# Substitutions in a minibinder against an archaeal adenylate kinase

Target, an archaeal adenylate kinase: MKVVVVAGIPGSGSTTVLENTLKELDYLNVNYGDVMLEIAVEKGLVENRDQMRTLPPEVQKDIQRAAAKSIRERSLENNIIVDTHCTIKTPAGFLPGLPVWVLEELEPDMFVLVEADAEEIFTRRISDKTRDRDVESLQEIDLHQQMNRAAAMAYATLTGATVKIVKNHNNQLESAVSEMKSVLE

Starting minibinder: SFEGLTPEERERVEMVRKLAADIKAWRAAQGGTISIADLYQFAFFDDIFYDLSYDEKVLLYELLQ

Predicted complex (target, then binder):
Amino acid sequence: MKVVVVAGIPGSGSTTVLENTLKELDYLNVNYGDVMLEIAVEKGLVENRDQMRTLPPEVQKDIQRAAAKSIRERSLENNIIVDTHCTIKTPAGFLPGLPVWVLEELEPDMFVLVEADAEEIFTRRISDKTRDRDVESLQEIDLHQQMNRAAAMAYATLTGATVKIVKNHNNQLESAVSEMKSVLE
Amino acid sequence: SFEGLTPEERERVEMVRKLAADIKAWRAAQGGTISIADLYQFAFFDDIFYDLSYDEKVLLYELLQ
Repeated sequence: MKVVVVAGIPGSGSTTVLENTLKELDYLNVNYGDVMLEIAVEKGLVENRDQMRTLPPEVQKDIQRAAAKSIRERSLENNIIVDTHCTIKTPAGFLPGLPVWVLEELEPDMFVLVEADAEEIFTRRISDKTRDRDVESLQEIDLHQQMNRAAAMAYATLTGATVKIVKNHNNQLESAVSEMKSVLE
Repeated sequence: SFEGLTPEERERVEMVRKLAADIKAWRAAQGGTISIADLYQFAFFDDIFYDLSYDEKVLLYELLQ
């Protein structure tokens, strides 16, 4: 059975593409944070999610490893989607979304990057009525997607996974869903 | 507090201030100052960091100075 990491920057439509694809495929969409909380509670380290932030760094790493191992074990019986971030843009630069100690235990079979043209993402973000009004330039959006590609290839080098890009162009959702379905089958 | 903010914007600012306080307390319990590596591990451990806008991340970094 497969473990597939799906990622896309805000405005790429990765959640929409994935939701429509999974209507017809037998994948479990697993939340990494939920698995970590379950393990921490089972180990008696916390009573609730708010206490997770207080754990010492090495305890946090141990929980992260245990969650990756648990997800990998679930993949013996099910195909698994982990929907996450490939990179995080910050004022201090780009942070990797997946640390090596997680990748070593998770052993993803594939990374799927859902992308769109920078102009499409820009327009989607502006028309969105959420509180998030920060507007990256077209060049910054393009750079973020390029950094995700670079990070995904680095993760692939460590894991032996493949990297696939699925384009979610305006008014072509069915094409993106068809491509994602083909990749995940 | 800044009265030019909508209720939703004020709620987001308060959330960022709490996040900064939590990061500071967490790092102080380890006996150190906040580094990029600490933020990386904290961000990965807690998905709320991923949901911050760029302006909210700027505010966070300012509060952590």

All structures and effects on binding described here were computed, and none was measured.

1. The F44L+D46L+Y50F+K57I mutant's predicted affinity rose above that of the starting design, making it the incumbent. On binder helix 2, L44 kept its predecessor's contact with target P99 but exchanged target Y32, Q64 and V102 for I88 and G97. Binder L46 gave up the aspartate's salt bridge to target R53, while the ring at position 50 moved from target H85 and I88 onto that arginine. On helix 3, position 57 moved from target P91 to T90. The binder shifted as a whole, bringing its L19 against target R53 and its D22 into a replacement salt bridge. This new setting for the arginine may have helped, but no single substitution could be credited.

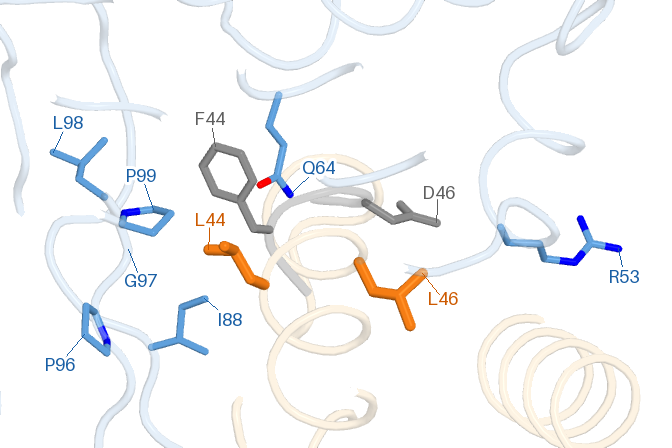
F44L+D46L near target R53, Q64, I88, G97 and P99, with old side chains in gray, new ones in orange and target residues in blue. Dashes in these pictures mark polar contacts in a single prediction; only those that persist from model to model count as bonds in the text.

2. With D22V+Q41S+D47Y+V58D, the complex was predicted to form far less readily, and the incumbent stayed. Binder D22 had paired with target R53, and binder D47 had hydrogen-bonded to target H85, while binder Q41 and V58 had rested against target P57 and P91, respectively. The mutant could not be placed reliably, so its contacts were unknown. Removing a salt bridge and putting a charge beside a proline ring were both plausible costs.

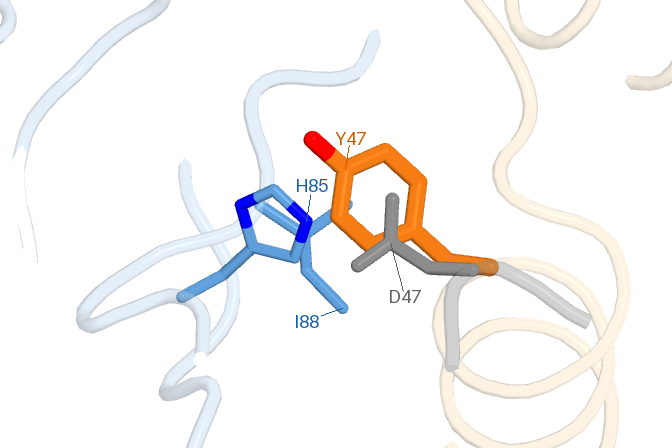
D47Y beside target H85 and I88.

3. With A28D, the modelled complex seemed much more tightly bound, and the substitution was carried forward. Neither alanine nor aspartate at this helix 1 position made a lasting contact with the target. Elsewhere, binder Q41 gained a hydrogen bond to target Q60, binder F45 reached target L55, and binder D55 bonded to the backbone of target D134, while binder E9 lost a salt bridge to target R133. The effect was presumably indirect, and the contacts did not reveal how it arose.

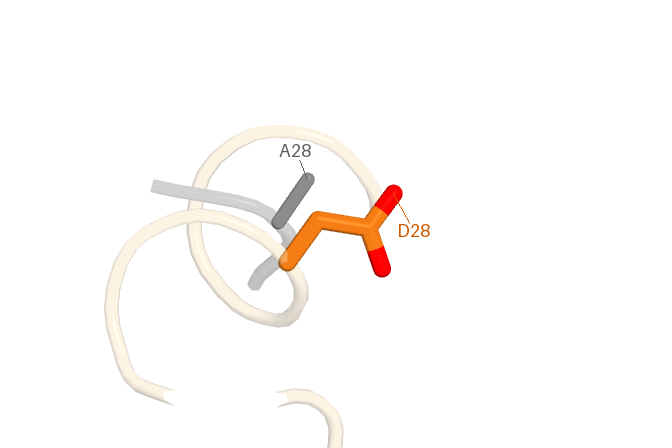
A28D on the binder, with no target residue near enough to be drawn.

4. Against the incumbent, F42Y+D47A+I48L+F49L likely lost by a wide margin on predicted binding and was dropped. All four sites lay on binder helix 2. Y42 gained a hydrogen bond to the backbone of target R53 but left target P57, and A47 lost the aspartate's bond to target H85 and contact with target I88. Binder L48 still met target M36, whereas binder L49 no longer reached target G33 or M36. Losing the histidine bond may have mattered, but the binder also changed position, obscuring the cause.

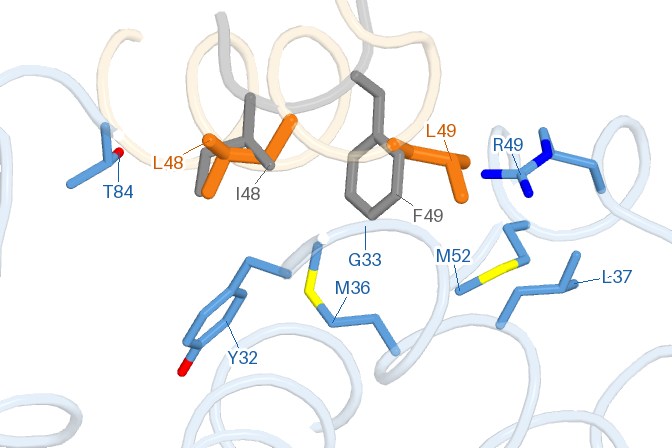
I48L+F49L among target Y32, G33, M36, R49 and M52.

5. The verdict on E9F+Q41M+L46Q+F49I was much poorer predicted binding, so the incumbent stood. Binder position 9, on helix 1, went from grazing the target to having no stable contact. Binder Q46 stayed against target R53, and binder I49 kept the phenylalanine's partners except target G33. Binder Q41 had hydrogen-bonded to target Q60 and Q64, but methionine, lacking the amide, simply lay against target K61 and W101. Those lost bonds were a reasonable suspect, though this mutant did not isolate them.

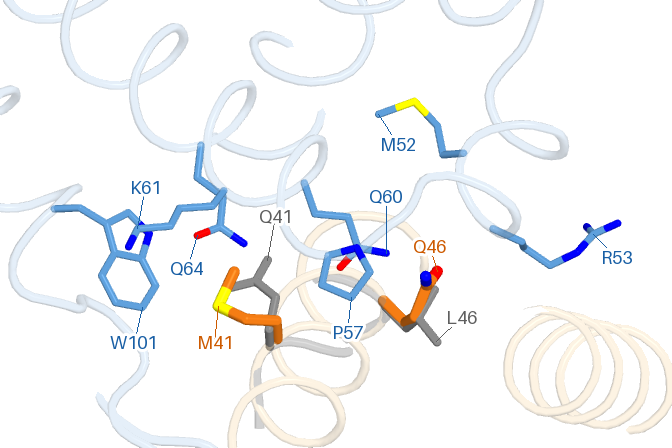
Q41M+L46Q with target R53, Q60, K61, Q64 and W101.

6. F49V was classed as affinity-enhancing in the prediction and became the incumbent. The smaller side chain on helix 2 let go of target G33 and M36 but retained target R49 and M52, including the backbone hydrogen bond to the arginine. Binder F45 exchanged target L55 for I63, binder F50 gained target R49, and binder D55 lost target D134. Valine may have let the neighbouring rings settle better. Leucine and isoleucine had appeared here only alongside other substitutions, so their own effects remained unknown.

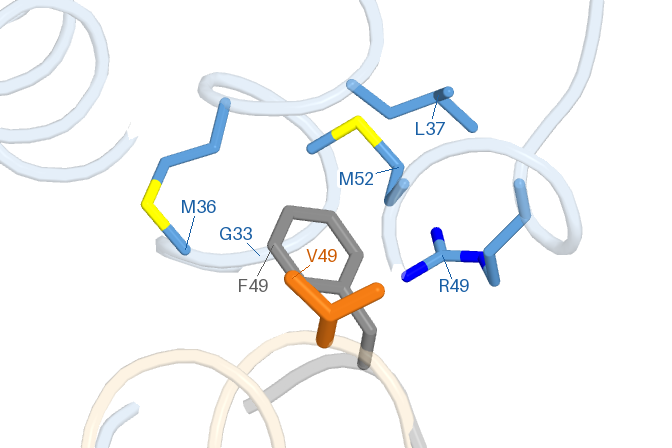
F49V beside target G33, M36, R49 and M52.

7. The L46V mutant's predicted affinity was essentially maintained, and the incumbent kept leucine. On binder helix 2, leucine had come to lie against target R53, whereas the shorter valine had no persistent partner. Binder F45 also slipped away from target I63. Neither contact appeared essential.

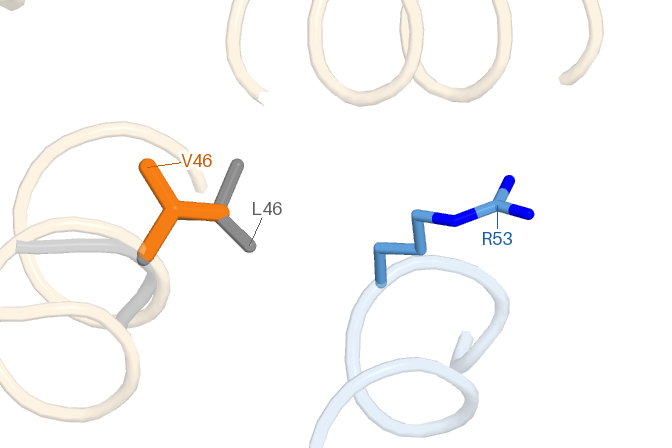
L46V near target R53.

8. After F50Y, the complex was expected to form about as readily, and the substitution was not adopted. Binder F50, on helix 2, had leaned on target R49, D50 and R53. Tyrosine remained against both arginines and added hydrogen bonds to the target backbone at those same positions. These brought no clear benefit, perhaps because polar groups must give up bonds to water to form them.

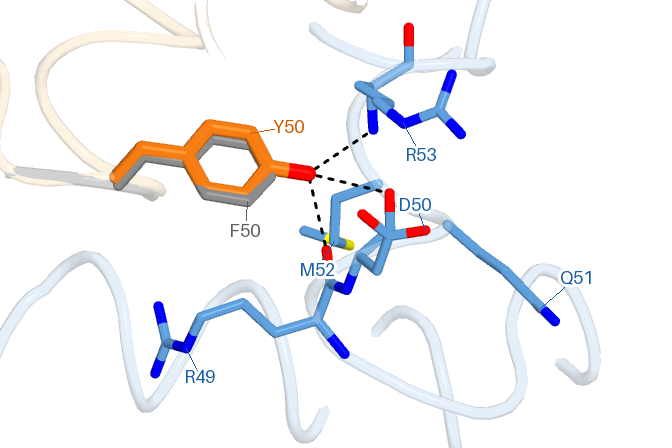
F50Y along the target stretch from R49 to R53.

9. With F45M, the modelled complex seemed far more loosely bound, so phenylalanine stayed. From the middle of binder helix 2, the ring had occupied a pocket lined by target M36, M52, Q60, I63 and Q64. Methionine touched only target Q60, K61 and Q64, missing the nonpolar lining. Binder I48 also lost target M36, and binder W26 lost target P56. A flexible hydrophobic chain apparently could not replace the broad, rigid ring.

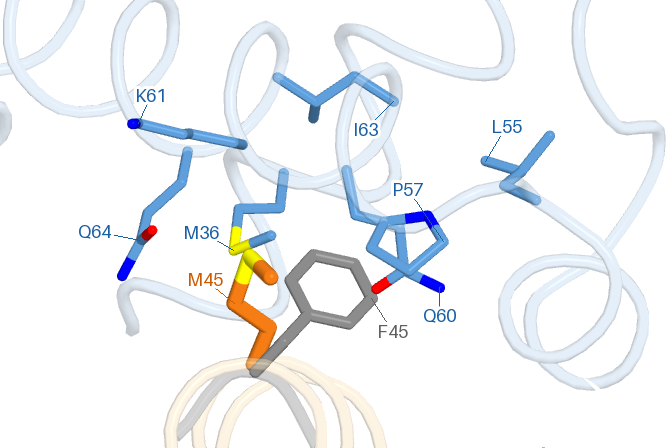
F45M among target M36, Q60, K61, I63 and Q64.

10. Against the incumbent, D55N likely tied on predicted binding and was not carried forward. On binder helix 3, aspartate had touched target R133. The neutral asparagine instead made a backbone hydrogen bond to target D134, which binder Y54 now also reached. The negative charge seemed dispensable beside this target loop.

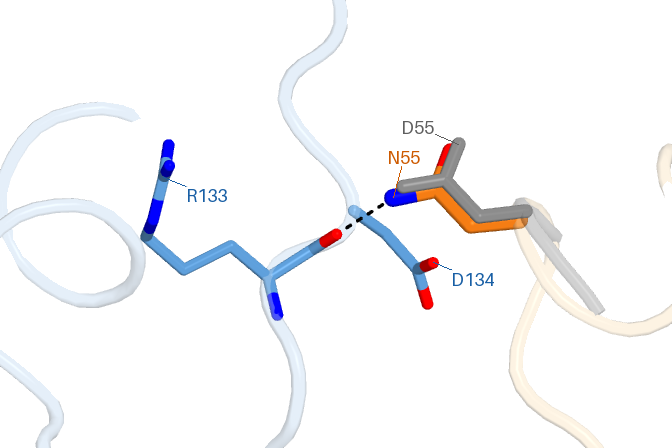
D55N beside target R133 and D134.

11. The bottom line on F50G was poorer predicted binding, leaving the incumbent in place. Where the ring had covered target R49, D50 and R53, glycine only brushed the first of these. Binder K18 and D22 also lost target R53, breaking the salt bridge, while binder M15 met that arginine and binder R12 brought a like charge near it. The ring may therefore have helped hold the arginine against its helix 1 partners.

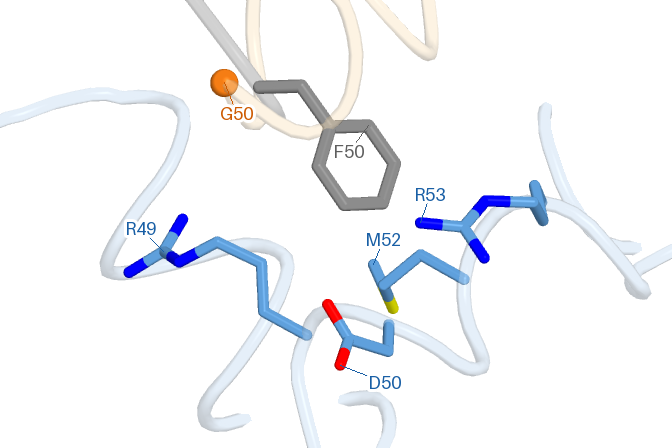
F50G with target R49, D50, M52 and R53.

12. Y61M was rated affinity-preserving in the prediction, and the incumbent was unchanged. The tyrosine on binder helix 3 had rested on target T90 and P91, and methionine kept only the proline. Nonpolar contact with that ring seemed sufficient, with no evident need for an aromatic side chain.

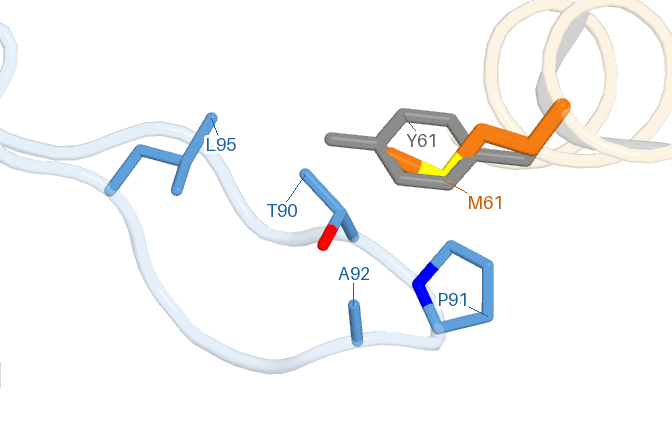
Y61M near target T90, P91, A92 and L95.

13. The F45Q mutant's predicted affinity decreased, and it was set aside. The glutamine on binder helix 2 touched target Q60 and hydrogen-bonded to target Q64, but abandoned target M36, M52 and I63. Binder L44 also lost target I88. As with methionine, leaving the pocket's nonpolar lining uncovered was the probable cost. The new hydrogen bond may explain why glutamine suffered less.

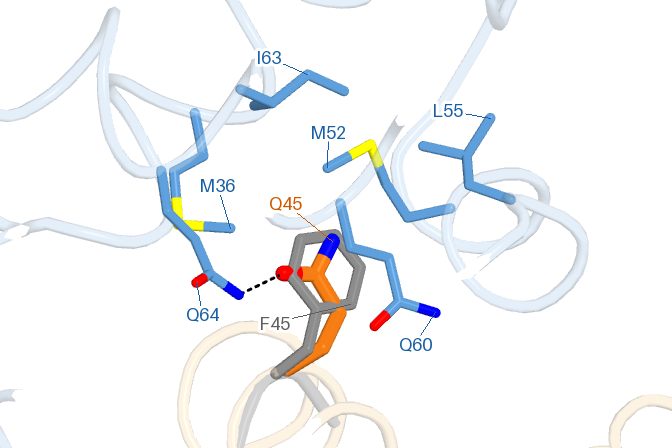
F45Q among target M36, M52, Q60, I63 and Q64.

14. With E9R in the binder, the complex was predicted to form about as readily as before, and glutamate was retained. This helix 1 position had skimmed target D132, and arginine similarly skimmed target R133. Such glancing contact probably explained why reversing the charge made so little difference.

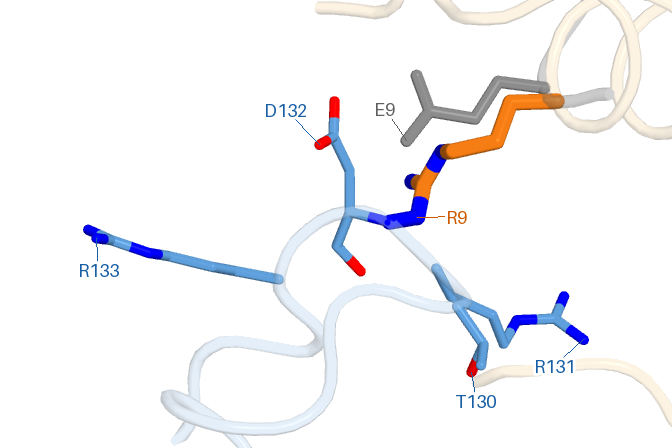
E9R near target T130, R131, D132 and R133.

15. With Y54Q, the modelled complex seemed about as tightly bound, and the incumbent stood. Tyrosine on binder helix 3 had lain against target K89 and T90. Glutamine lost the threonine but stayed on the lysine and hydrogen-bonded to its backbone. This loop apparently accepted a polar bond in exchange for aromatic packing.

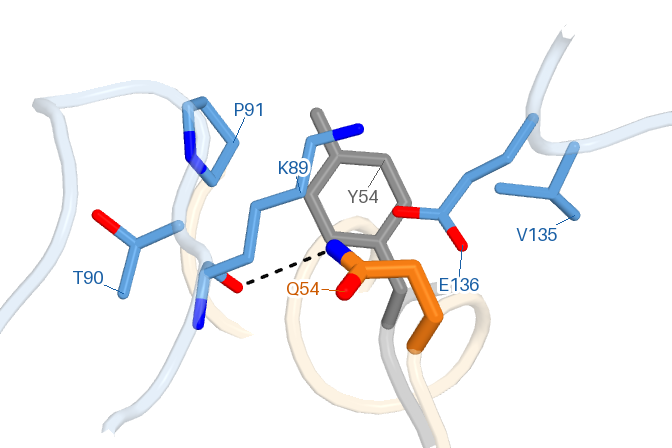
Y54Q beside target K89, T90 and P91.

16. Against the incumbent, F50T likely lost heavily on predicted binding and was discarded. Threonine on binder helix 2 kept none of the ring's contacts with target R49, D50 and R53. As with glycine, binder K18 and D22 lost target R53, salt bridge included. Together with the tolerated tyrosine, this suggested that the site needed the reach and flat face of an aromatic ring. The contacts did not establish why threonine fared worse than glycine.

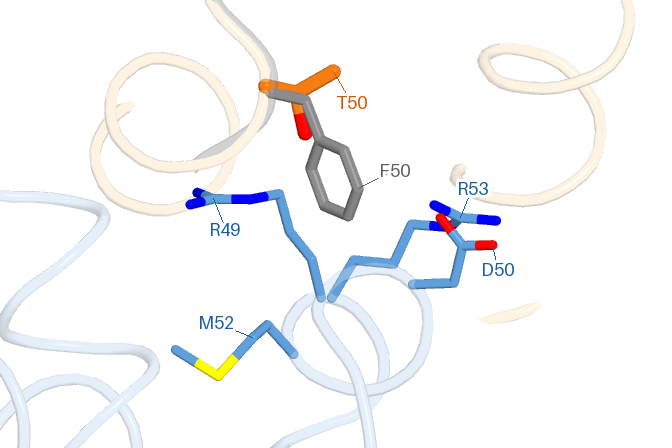
F50T with target R49, D50, M52 and R53.

The best design overall was mutant 6, which carried A28D+F44L+D46L+F49V+Y50F+K57I and was predicted to bind far better than the starting design, with a confidently modelled interface.

Final sequence: SFEGLTPEERERVEMVRKLAADIKAWRDAQGGTISIADLYQFALFLDIVFDLSYDEIVLLYELLQ

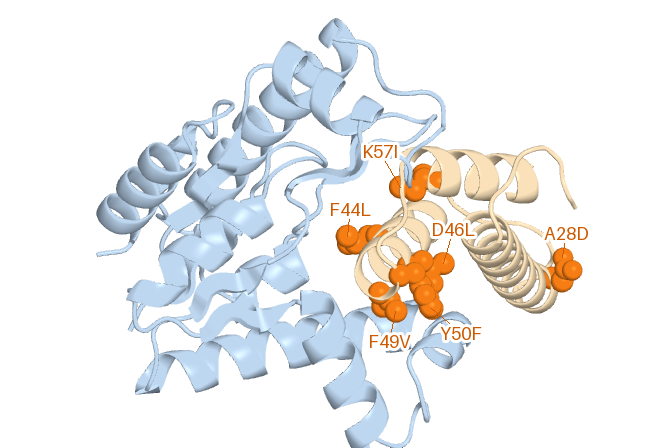
The whole final complex, with the target in pale blue, the binder in pale orange and side chains that differ from the start as orange spheres.

The predictions favored an interface carried by binder helix 2, with the clearest evidence at two aromatic positions. Binder position 45 needed phenylalanine in the pocket formed by target M36, M52 and I63, where methionine and glutamine fell short. Binder position 50 needed phenylalanine or tyrosine against target R49 and R53, where glycine and threonine fell short. Compact valine was preferred to phenylalanine at binder position 49, and aspartate to alanine at position 28, although it made no direct contact.

Evidence from combined substitutions, and thus less certain, favored keeping the polar pairings of binder D22 with target R53, binder Q41 with target Q60 and Q64, and binder D47 with target H85. It also cautioned against a charge at binder position 58, beside target P91. Binder positions 9, 46, 54, 55 and 61 each tolerated a single substitution and looked the freest to vary. Above all, the predictions favored keeping both aromatic anchors, even over a replacement that offered a new hydrogen bond.